# Nanobody edits against a DUF5753 protein

A glutamate on one of the target's helices marks this site, with the nanobody's CDR1 and CDR2 converging on it. The target is a DUF5753 domain-containing protein from Embleya hyalina, possibly just one domain of it. All the complexes here are models, and the outcomes are predictions drawn from them rather than measurements.

Target sequence: MGIRMSENLADLANRCRAADGLLKVSLREMREELGYGKLGKWVLVALAEALQAEQIGSIPLWILDPRINDEPRQEQTIWLYDIAEGSGFAQAMEIAADPTQYEDSAIRDVYDRLVVDEVGMTAEQKLARIRRLCDS

Starting nanobody: QVQLQESGGGLVQPGGSLRLSCAASGSSSIIFKMGWYRQVPGKERELVATISSNGLKSFADSARGRFTISRGNAKNTVYLQMNNLKPEDTAVYYCWSKESLFTPDTTWGQGTQVTVSS

Here is the predicted structure of the unmutated complex.
């Protein structure tokens, strides 16, 4: 069967956005969401393509790289983040994934925006952040 | 197969301004990162500026403060506004893209000449 059902990661992307743009998932969950029965290196490629289509990034990148993770296991986990969000957090995740691609001033600018983001947050957003810190 | 087409290069006097444009075709999704490099003959290509789909920008020191970068995500276009141009900005400017966060593959445009001289 060369055509899978019209599965995508839109529901997973929506869950990530509902989780304030950051969500931890297993490769099993992602494989099942995309409609694959087994996990192999071509499934990693399909997962990465599906995440990019939804503007969702992942950390660490090597888990979805079949050249590095050539024996993927279903219990491996990754963090998903919303690339399309212009938040300081999403941009910090892009930098953290490969900081060597950014000059010092770009990194400094994102750090500065993280501080300003706290000042500019709505009361609801501040409460959500406090709740997460208290539950850790 | 992403393809990039630059426009907006030309001859300008020192202190002048130019706006470079680049349109990408051949992608079904928003391109992850787009930007500009430049090359003076006999030297390696050097970064000028990049912008990711979420607006994260990166600038070379020589460009910071004089150049601005923006993009149109829906059309996969990227723009470089170059102000207060100096003779040392003379180079071939290449549009550049990285289609996906998850792969190392990058694409280059054909280049557009910018010449700053009196």
């Amino acid at each position: 069967m060369g055509i899978r059902m019209s599965e995508n990661l839109a529901d997973l992307a929506n869950r990530c956005r509902a989780a304030d743009g950051l969500l931890k998932v297993s490769l099993r969950e992602m494989r099942e969401e995309l409609g694959y029965g087994k996990l192999g290196k071509w499934v990693l490629v399909a997962l990465a393509e599906a995440l990019q289509a939804e503007q969702i990034g992942s950390i660490p990148l090597w888990i979805l790289d079949p050249r590095i993770n050539d024996e993927p296991r279903q219990e491996q986990t990754i963090w998903l983040y919303d690339i399309a969000e212009g938040s300081g957090f999403a941009q910090a995740m892009e930098i953290a994934a490969d900081p060597t691609q950014y000059e010092d001033s770009a990194i400094r600018d994102v750090y500065d925006r993280l501080v300003v983001d706290e000042v500019g947050m709505t009361a609801e957003q501040k409460l959500a952040r406090i709740r997460r810190l208290c539950d850790s | 197969q992403v393809q990039l087409q630059e426009s907006g290069g030309g001859l300008v006097q020192p202190g002048g301004s130019l706006r470079l444009s680049c349109a990408a075709s051949g992608s079904s999704s928003i391109i992850f990162k787009m930007g500009w490099y430049r090359q003076v003959p006999g030297k390696e290509r050097e970064l000028v500026a990049t912008i990711s789909s979420n607006g994260l920008k990166s600038f070379a020191d020589s460009a910071r403060g004089r150049f601005t970068i923006s993009r149109g995500n829906a059309k996969n276009t990227v723009y470089l506004q170059m102000n207060n141009l100096k003779p040392e900005d003379t180079a071939v400017y290449y549009c550049w893209s990285k289609e996906s966060l998850f792969t190392p593959d990058t694409t280059w445009g054909q280049g557009t000449q910018v010449t700053v001289s009196s």

Numbering runs sequentially along each chain, not by an antibody scheme. That glutamate is target Glu94. CDR2 also reaches target Tyr102 and Glu103, while CDR3 lies against the helical patch around target Ala48 and Leu61. Edits are always in the binder, and each variant is compared with the parent sequence, the best design up to that point.

1. L56N/L101I is predicted to bind far worse and is dropped. In the parent sequence, CDR2 Leu56 nestles among target Gln91, Glu94, Ile95 and Tyr102, and CDR3 Leu101 touches target Leu61. The variant cannot be placed reliably on the target. A polar amide may suit the partly greasy surface at Ile95 poorly, but the two edits cannot be judged separately.

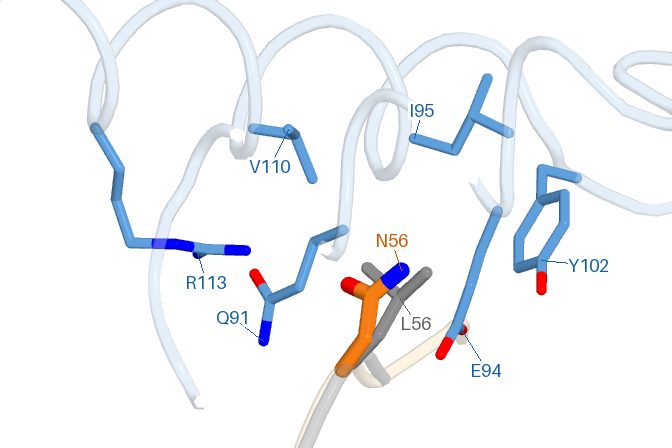
L56N laid onto the earlier pose near target Gln91, Glu94, Ile95 and Tyr102, with the old side chain gray, the new one orange and target residues blue. Dashes in these pictures mark polar contacts in a single prediction; the text goes by what most predictions agree on, which may be fewer bonds.

2. S53T/N54S, both in CDR2, ranks higher and becomes the parent sequence. Thr53 rests against target Gln55, where serine made a hydrogen bond. Ser54 gives up the asparagine's contact with target Ile83, keeps the bonds to Gln91 and Glu94, and adds a backbone-to-backbone bond with Gly86. The smaller residue may let the two loops approach more closely, though either edit could account for the gain.

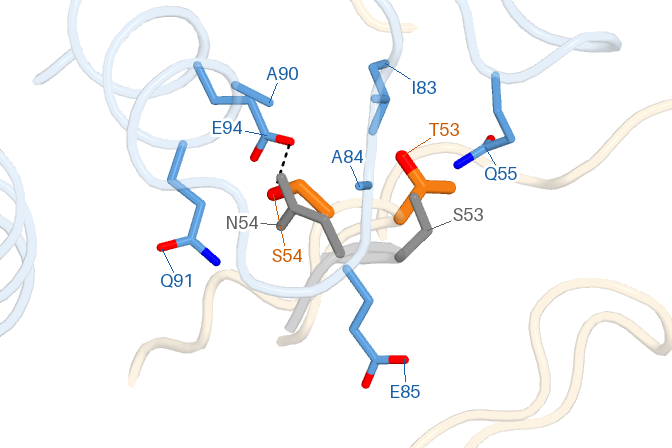
S53T/N54S with target Gln55, Ile83, Gln91 and Glu94.

3. With S54H, predicted affinity is much lower. Histidine leans on target Ile83, Ala90 and Glu94 and retains the backbone bond to Gln91, but serine's hydrogen bonds to Gly86 and Glu94 disappear. The ring probably takes up too much room for those bonds to form, and Ser54 stays.

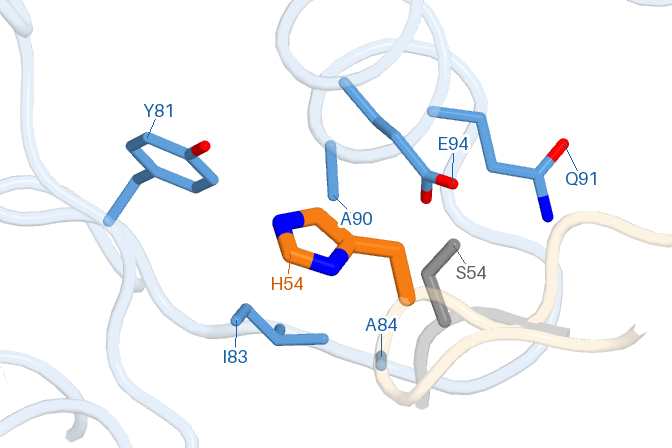
S54H beside target Ile83, Ala90, Gln91 and Glu94.

4. F102Y, in CDR3, outperforms the parent sequence in silico and is carried forward. The parent's phenylalanine touches target Ala48, Leu61 and Leu64. Tyrosine keeps these contacts and extends to Leu51, Gln52, Gly57 and Ser58, as phenylalanine did in the starting model. What is new is hydrogen bonding to the backbone of target Ile56 and to both backbone and side chain of target Ser58. The pocket seems to suit a ring with a polar tip, its greasy walls leading to the edge of a strand.

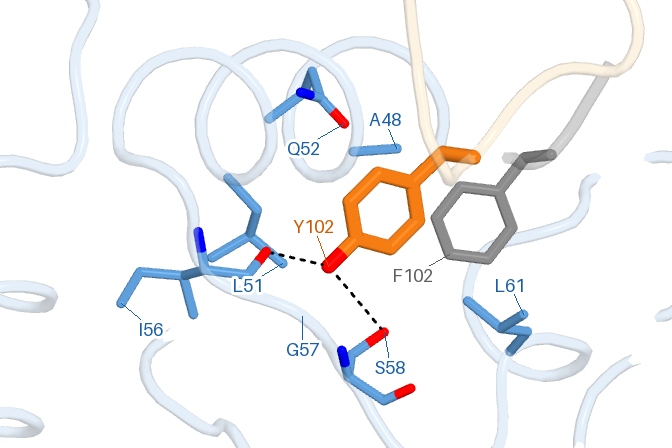
F102Y among target Ala48, Leu51, Gln52, Ile56, Ser58 and Leu61.

5. K33R leaves predicted affinity about the same, so lysine is retained. CDR1 Lys33 hydrogen-bonds to target Tyr102, whereas arginine only grazes that residue and Gln101. Either the bond contributes little or another long, basic side chain compensates for it.

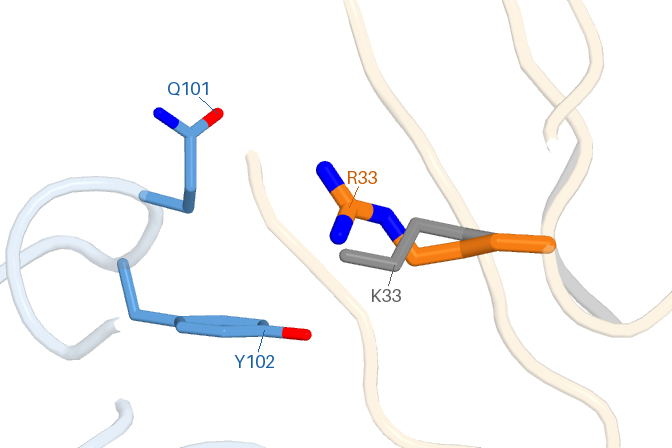
K33R next to target Gln101 and Tyr102.

6. S100D is expected to be a much weaker binder and is set aside. At this CDR3 position, serine and aspartate both lie against target Gln52, so the contacts do not explain the drop. One possibility is the cost of stripping water from a carboxylate that finds no charged partner.

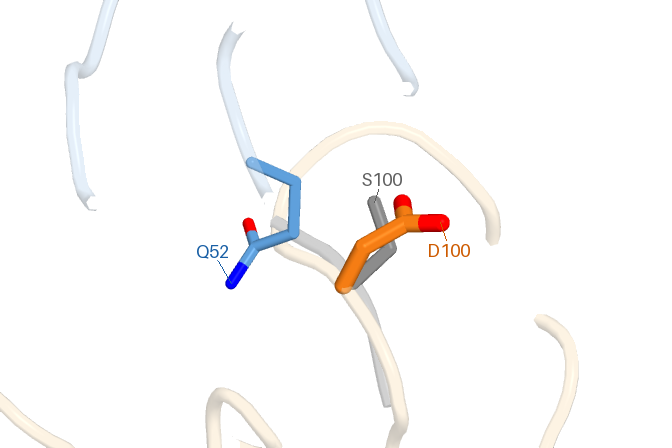
S100D against target Gln52.

7. S100G also ranks far lower. Glycine loses serine's contact with target Gln52, the binder shifts, and its Ile30 and Thr53 lose their hydrogen bonds to target Gln55. Considered alongside aspartate, this suggests that a small, neutral side chain helps hold CDR3 in shape, so Ser100 remains.

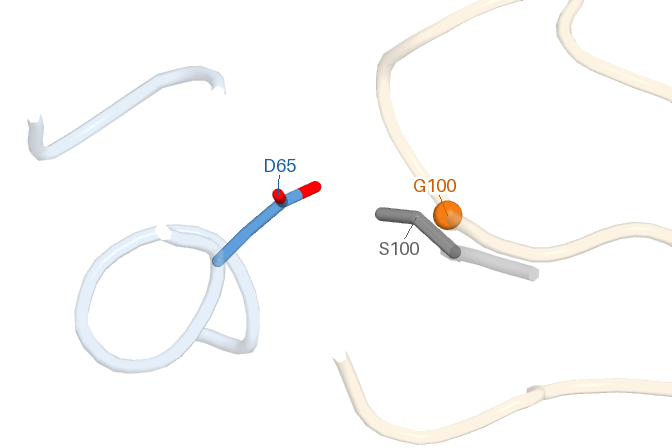
S100G near target Asp65, with the old binder laid onto the new pose.

8. S54I underperforms badly in silico and is discarded. Serine bonds to target Gly86, Gln91 and Glu94, but with isoleucine the model finds no dependable binding arrangement. A branched hydrocarbon has no hydroxyl to offer Glu94 and plausibly crowds the target loop.

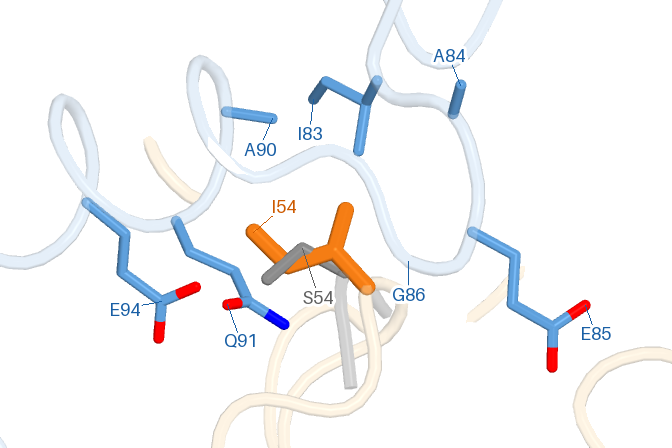
S54I with target Ile83, Gly86, Gln91 and Glu94.

9. For F32L/Y102H, predicted affinity is far lower, and neither edit is kept. CDR1 Leu32 fails to maintain the contact that phenylalanine made with target Glu94. In a shifted pose, binder His102 leaves the tyrosine's pocket and touches target Ile68 instead. Both aromatic contacts are lost together, so the blame cannot be divided.

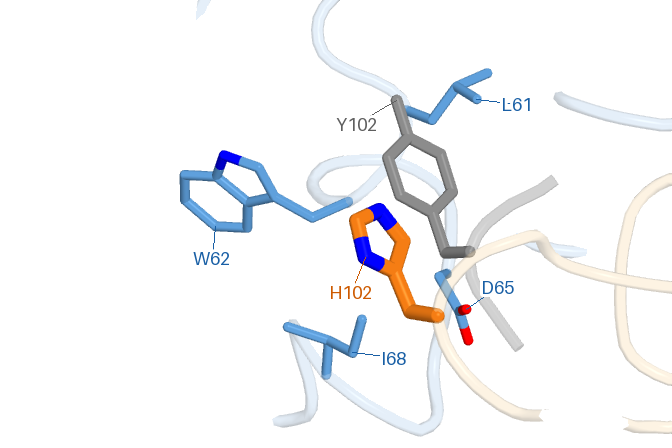
Y102H near target Leu61, Trp62, Asp65 and Ile68, with the old binder laid onto the new pose.

10. L101W is predicted to bind much worse, leaving leucine in place. Leu101 touches target Leu61 and bonds through its backbone to Gln52. Tryptophan spreads over target Ala48, Leu61 and Leu64, and the backbone bond moves to target Gln101. Meanwhile, binder Phe32 loses target Glu94 and binder Lys33 loses target Tyr102. The bulky ring appears to gain local contact at the expense of CDR1's fit.

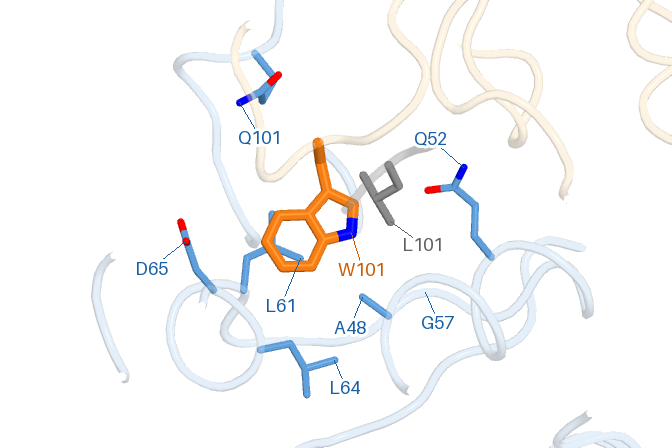
L101W among target Ala48, Gln52, Leu61, Leu64 and Gln101.

11. Y102N ranks far below the parent sequence and is dropped. Asparagine merely brushes target Ala48 and Leu61, and makes none of the tyrosine's bonds to target Ile56 and Ser58. The binder's hydrogen bonds to target Gln55 go too. Polarity alone seems insufficient without a ring to fill the pocket and reach the strand.

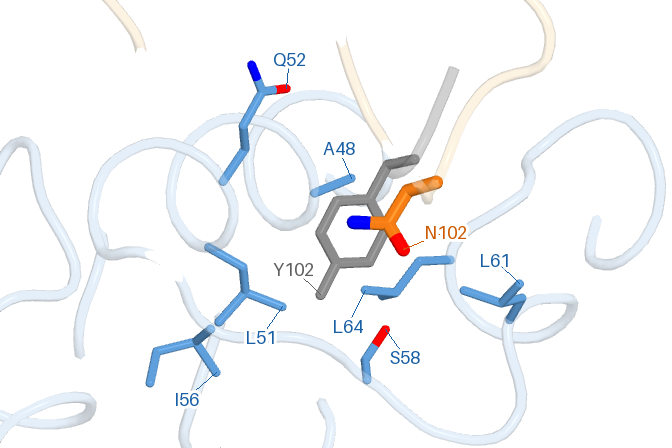
Y102N with target Ala48, Ile56, Ser58 and Leu61.

12. S54R is expected to be a far weaker binder and is not kept. Arginine runs along target Ile83, Ala84 and Glu85 and bonds to the Ile83 backbone, but gives up serine's bonds to Gly86, Gln91 and Glu94. It forms no salt bridge despite the nearby acids. As with histidine and isoleucine, size is the likely problem.

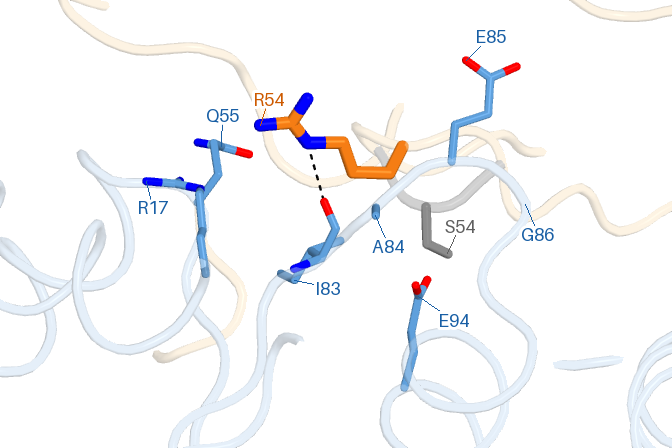
S54R alongside target Ile83, Ala84, Glu85 and Glu94.

13. S58K, in CDR2, is predicted to bind worse and is set aside. Binder Ser58 touches target Tyr102 and hydrogen-bonds to Glu103. Lysine does not pair with that glutamate, reaching instead over target Gln101 and Tyr102 to the Thr100 backbone. Framework Arg64 also loses its bond to target Ser105. The side chain may simply be too long for this spot.

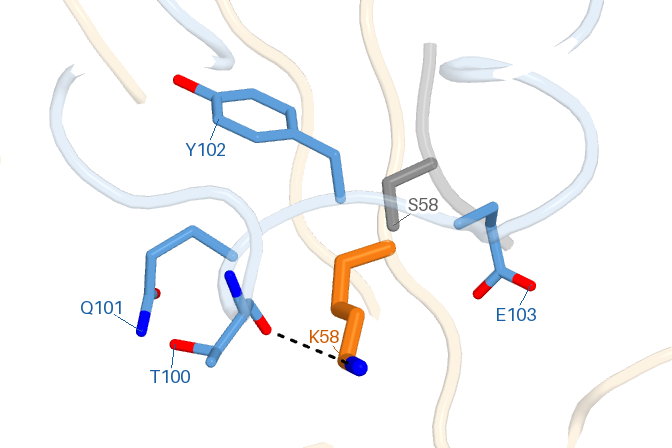
S58K with target Thr100, Gln101, Tyr102 and Glu103.

14. S58D ranks higher and becomes the parent sequence. Aspartate keeps serine's contact with target Tyr102, fits against Glu103 and Ala106, and hydrogen-bonds to the Glu103 backbone. Framework Leu47 now touches that glutamate as well. Charge alone would argue against this edit, especially as binder Arg64 loses its salt bridge to target Glu103 and binder Asp61 comes close to the same acid. A short side chain that accepts a backbone hydrogen bond apparently matters more.

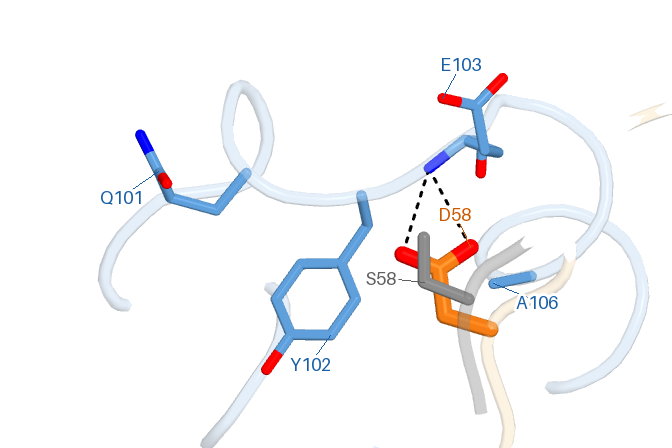
S58D against target Tyr102, Glu103 and Ala106.

15. K33R, now on the Asp58 background, again ranks about level with the parent sequence. Arginine replaces lysine's hydrogen bond to target Tyr102 with one to the Gln101 backbone, while resting against the tyrosine. The exchange looks roughly even, and Lys33 stays.

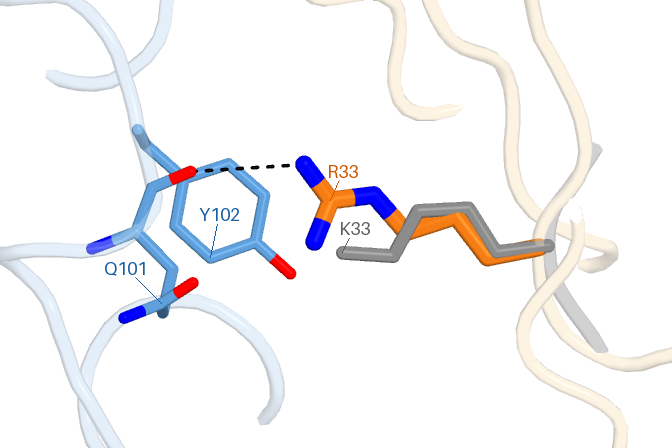
K33R beside target Gln101 and Tyr102.

16. With S29F, predicted affinity is much lower, and serine is retained. CDR1 Ser29 sits against target Ala53, whereas phenylalanine settles on target Val45, Pro66 and Arg67 in a shifted pose. Binder Ile30 and Thr53 lose their contact and hydrogen bond, respectively, with target Gln55. The ring may not fit beside Ala53, or may draw the binder toward a competing patch.

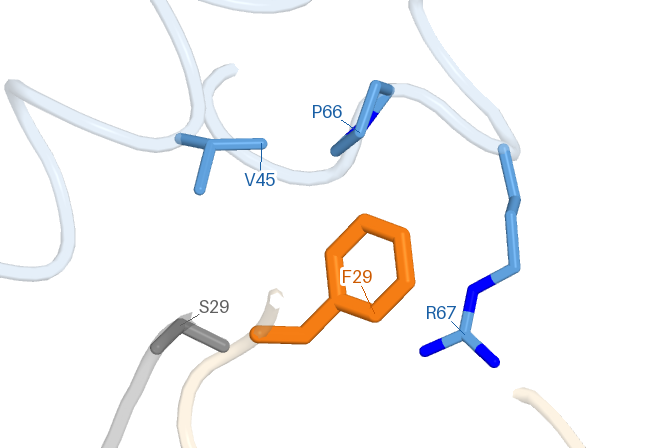
S29F near target Val45, Pro66 and Arg67, with the old binder laid onto the new pose.

The best design is variant 14, carrying S53T/N54S/S58D/F102Y. It ranks far above the starting nanobody, and its interface is modeled with confidence.

Final sequence: QVQLQESGGGLVQPGGSLRLSCAASGSSSIIFKMGWYRQVPGKERELVATISTSGLKDFADSARGRFTISRGNAKNTVYLQMNNLKPEDTAVYYCWSKESLYTPDTTWGQGTQVTVSS

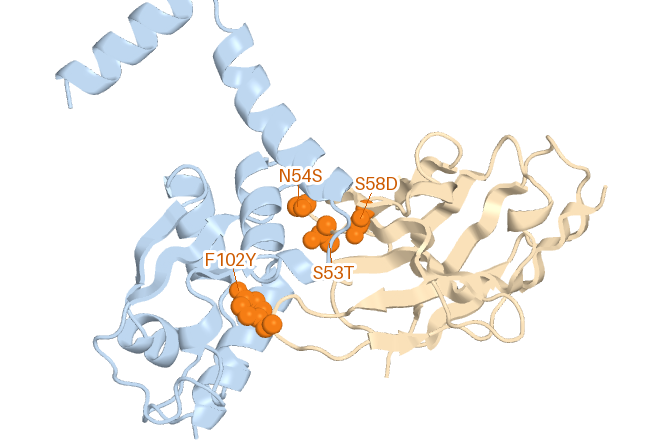
The whole final complex, with the target pale blue, the binder pale orange and side chains that differ from the start as orange spheres.

Against this target, the predictions favor a tyrosine at binder position 102, filling the pocket lined by target Ala48, Leu51 and Leu61 and bonding to the strand at Ile56 and Ser58. They favor a small polar residue at binder 54, between target Gly86 and Glu94, and an aspartate at binder 58, against the backbone of target Glu103. Ser29 and Ser100 are preferred to the replacements tried, and binder 33 accepts lysine or arginine. Binder Phe32 and Leu56 cover the Glu94 helix and Thr53 meets target Gln55, though none was changed on its own.

The models argue against bulk at binder 29, 54 and 101, aspartate or glycine at 100, a small amide at 102, and placing a positive charge at 54 or 58 merely because a target glutamate is nearby.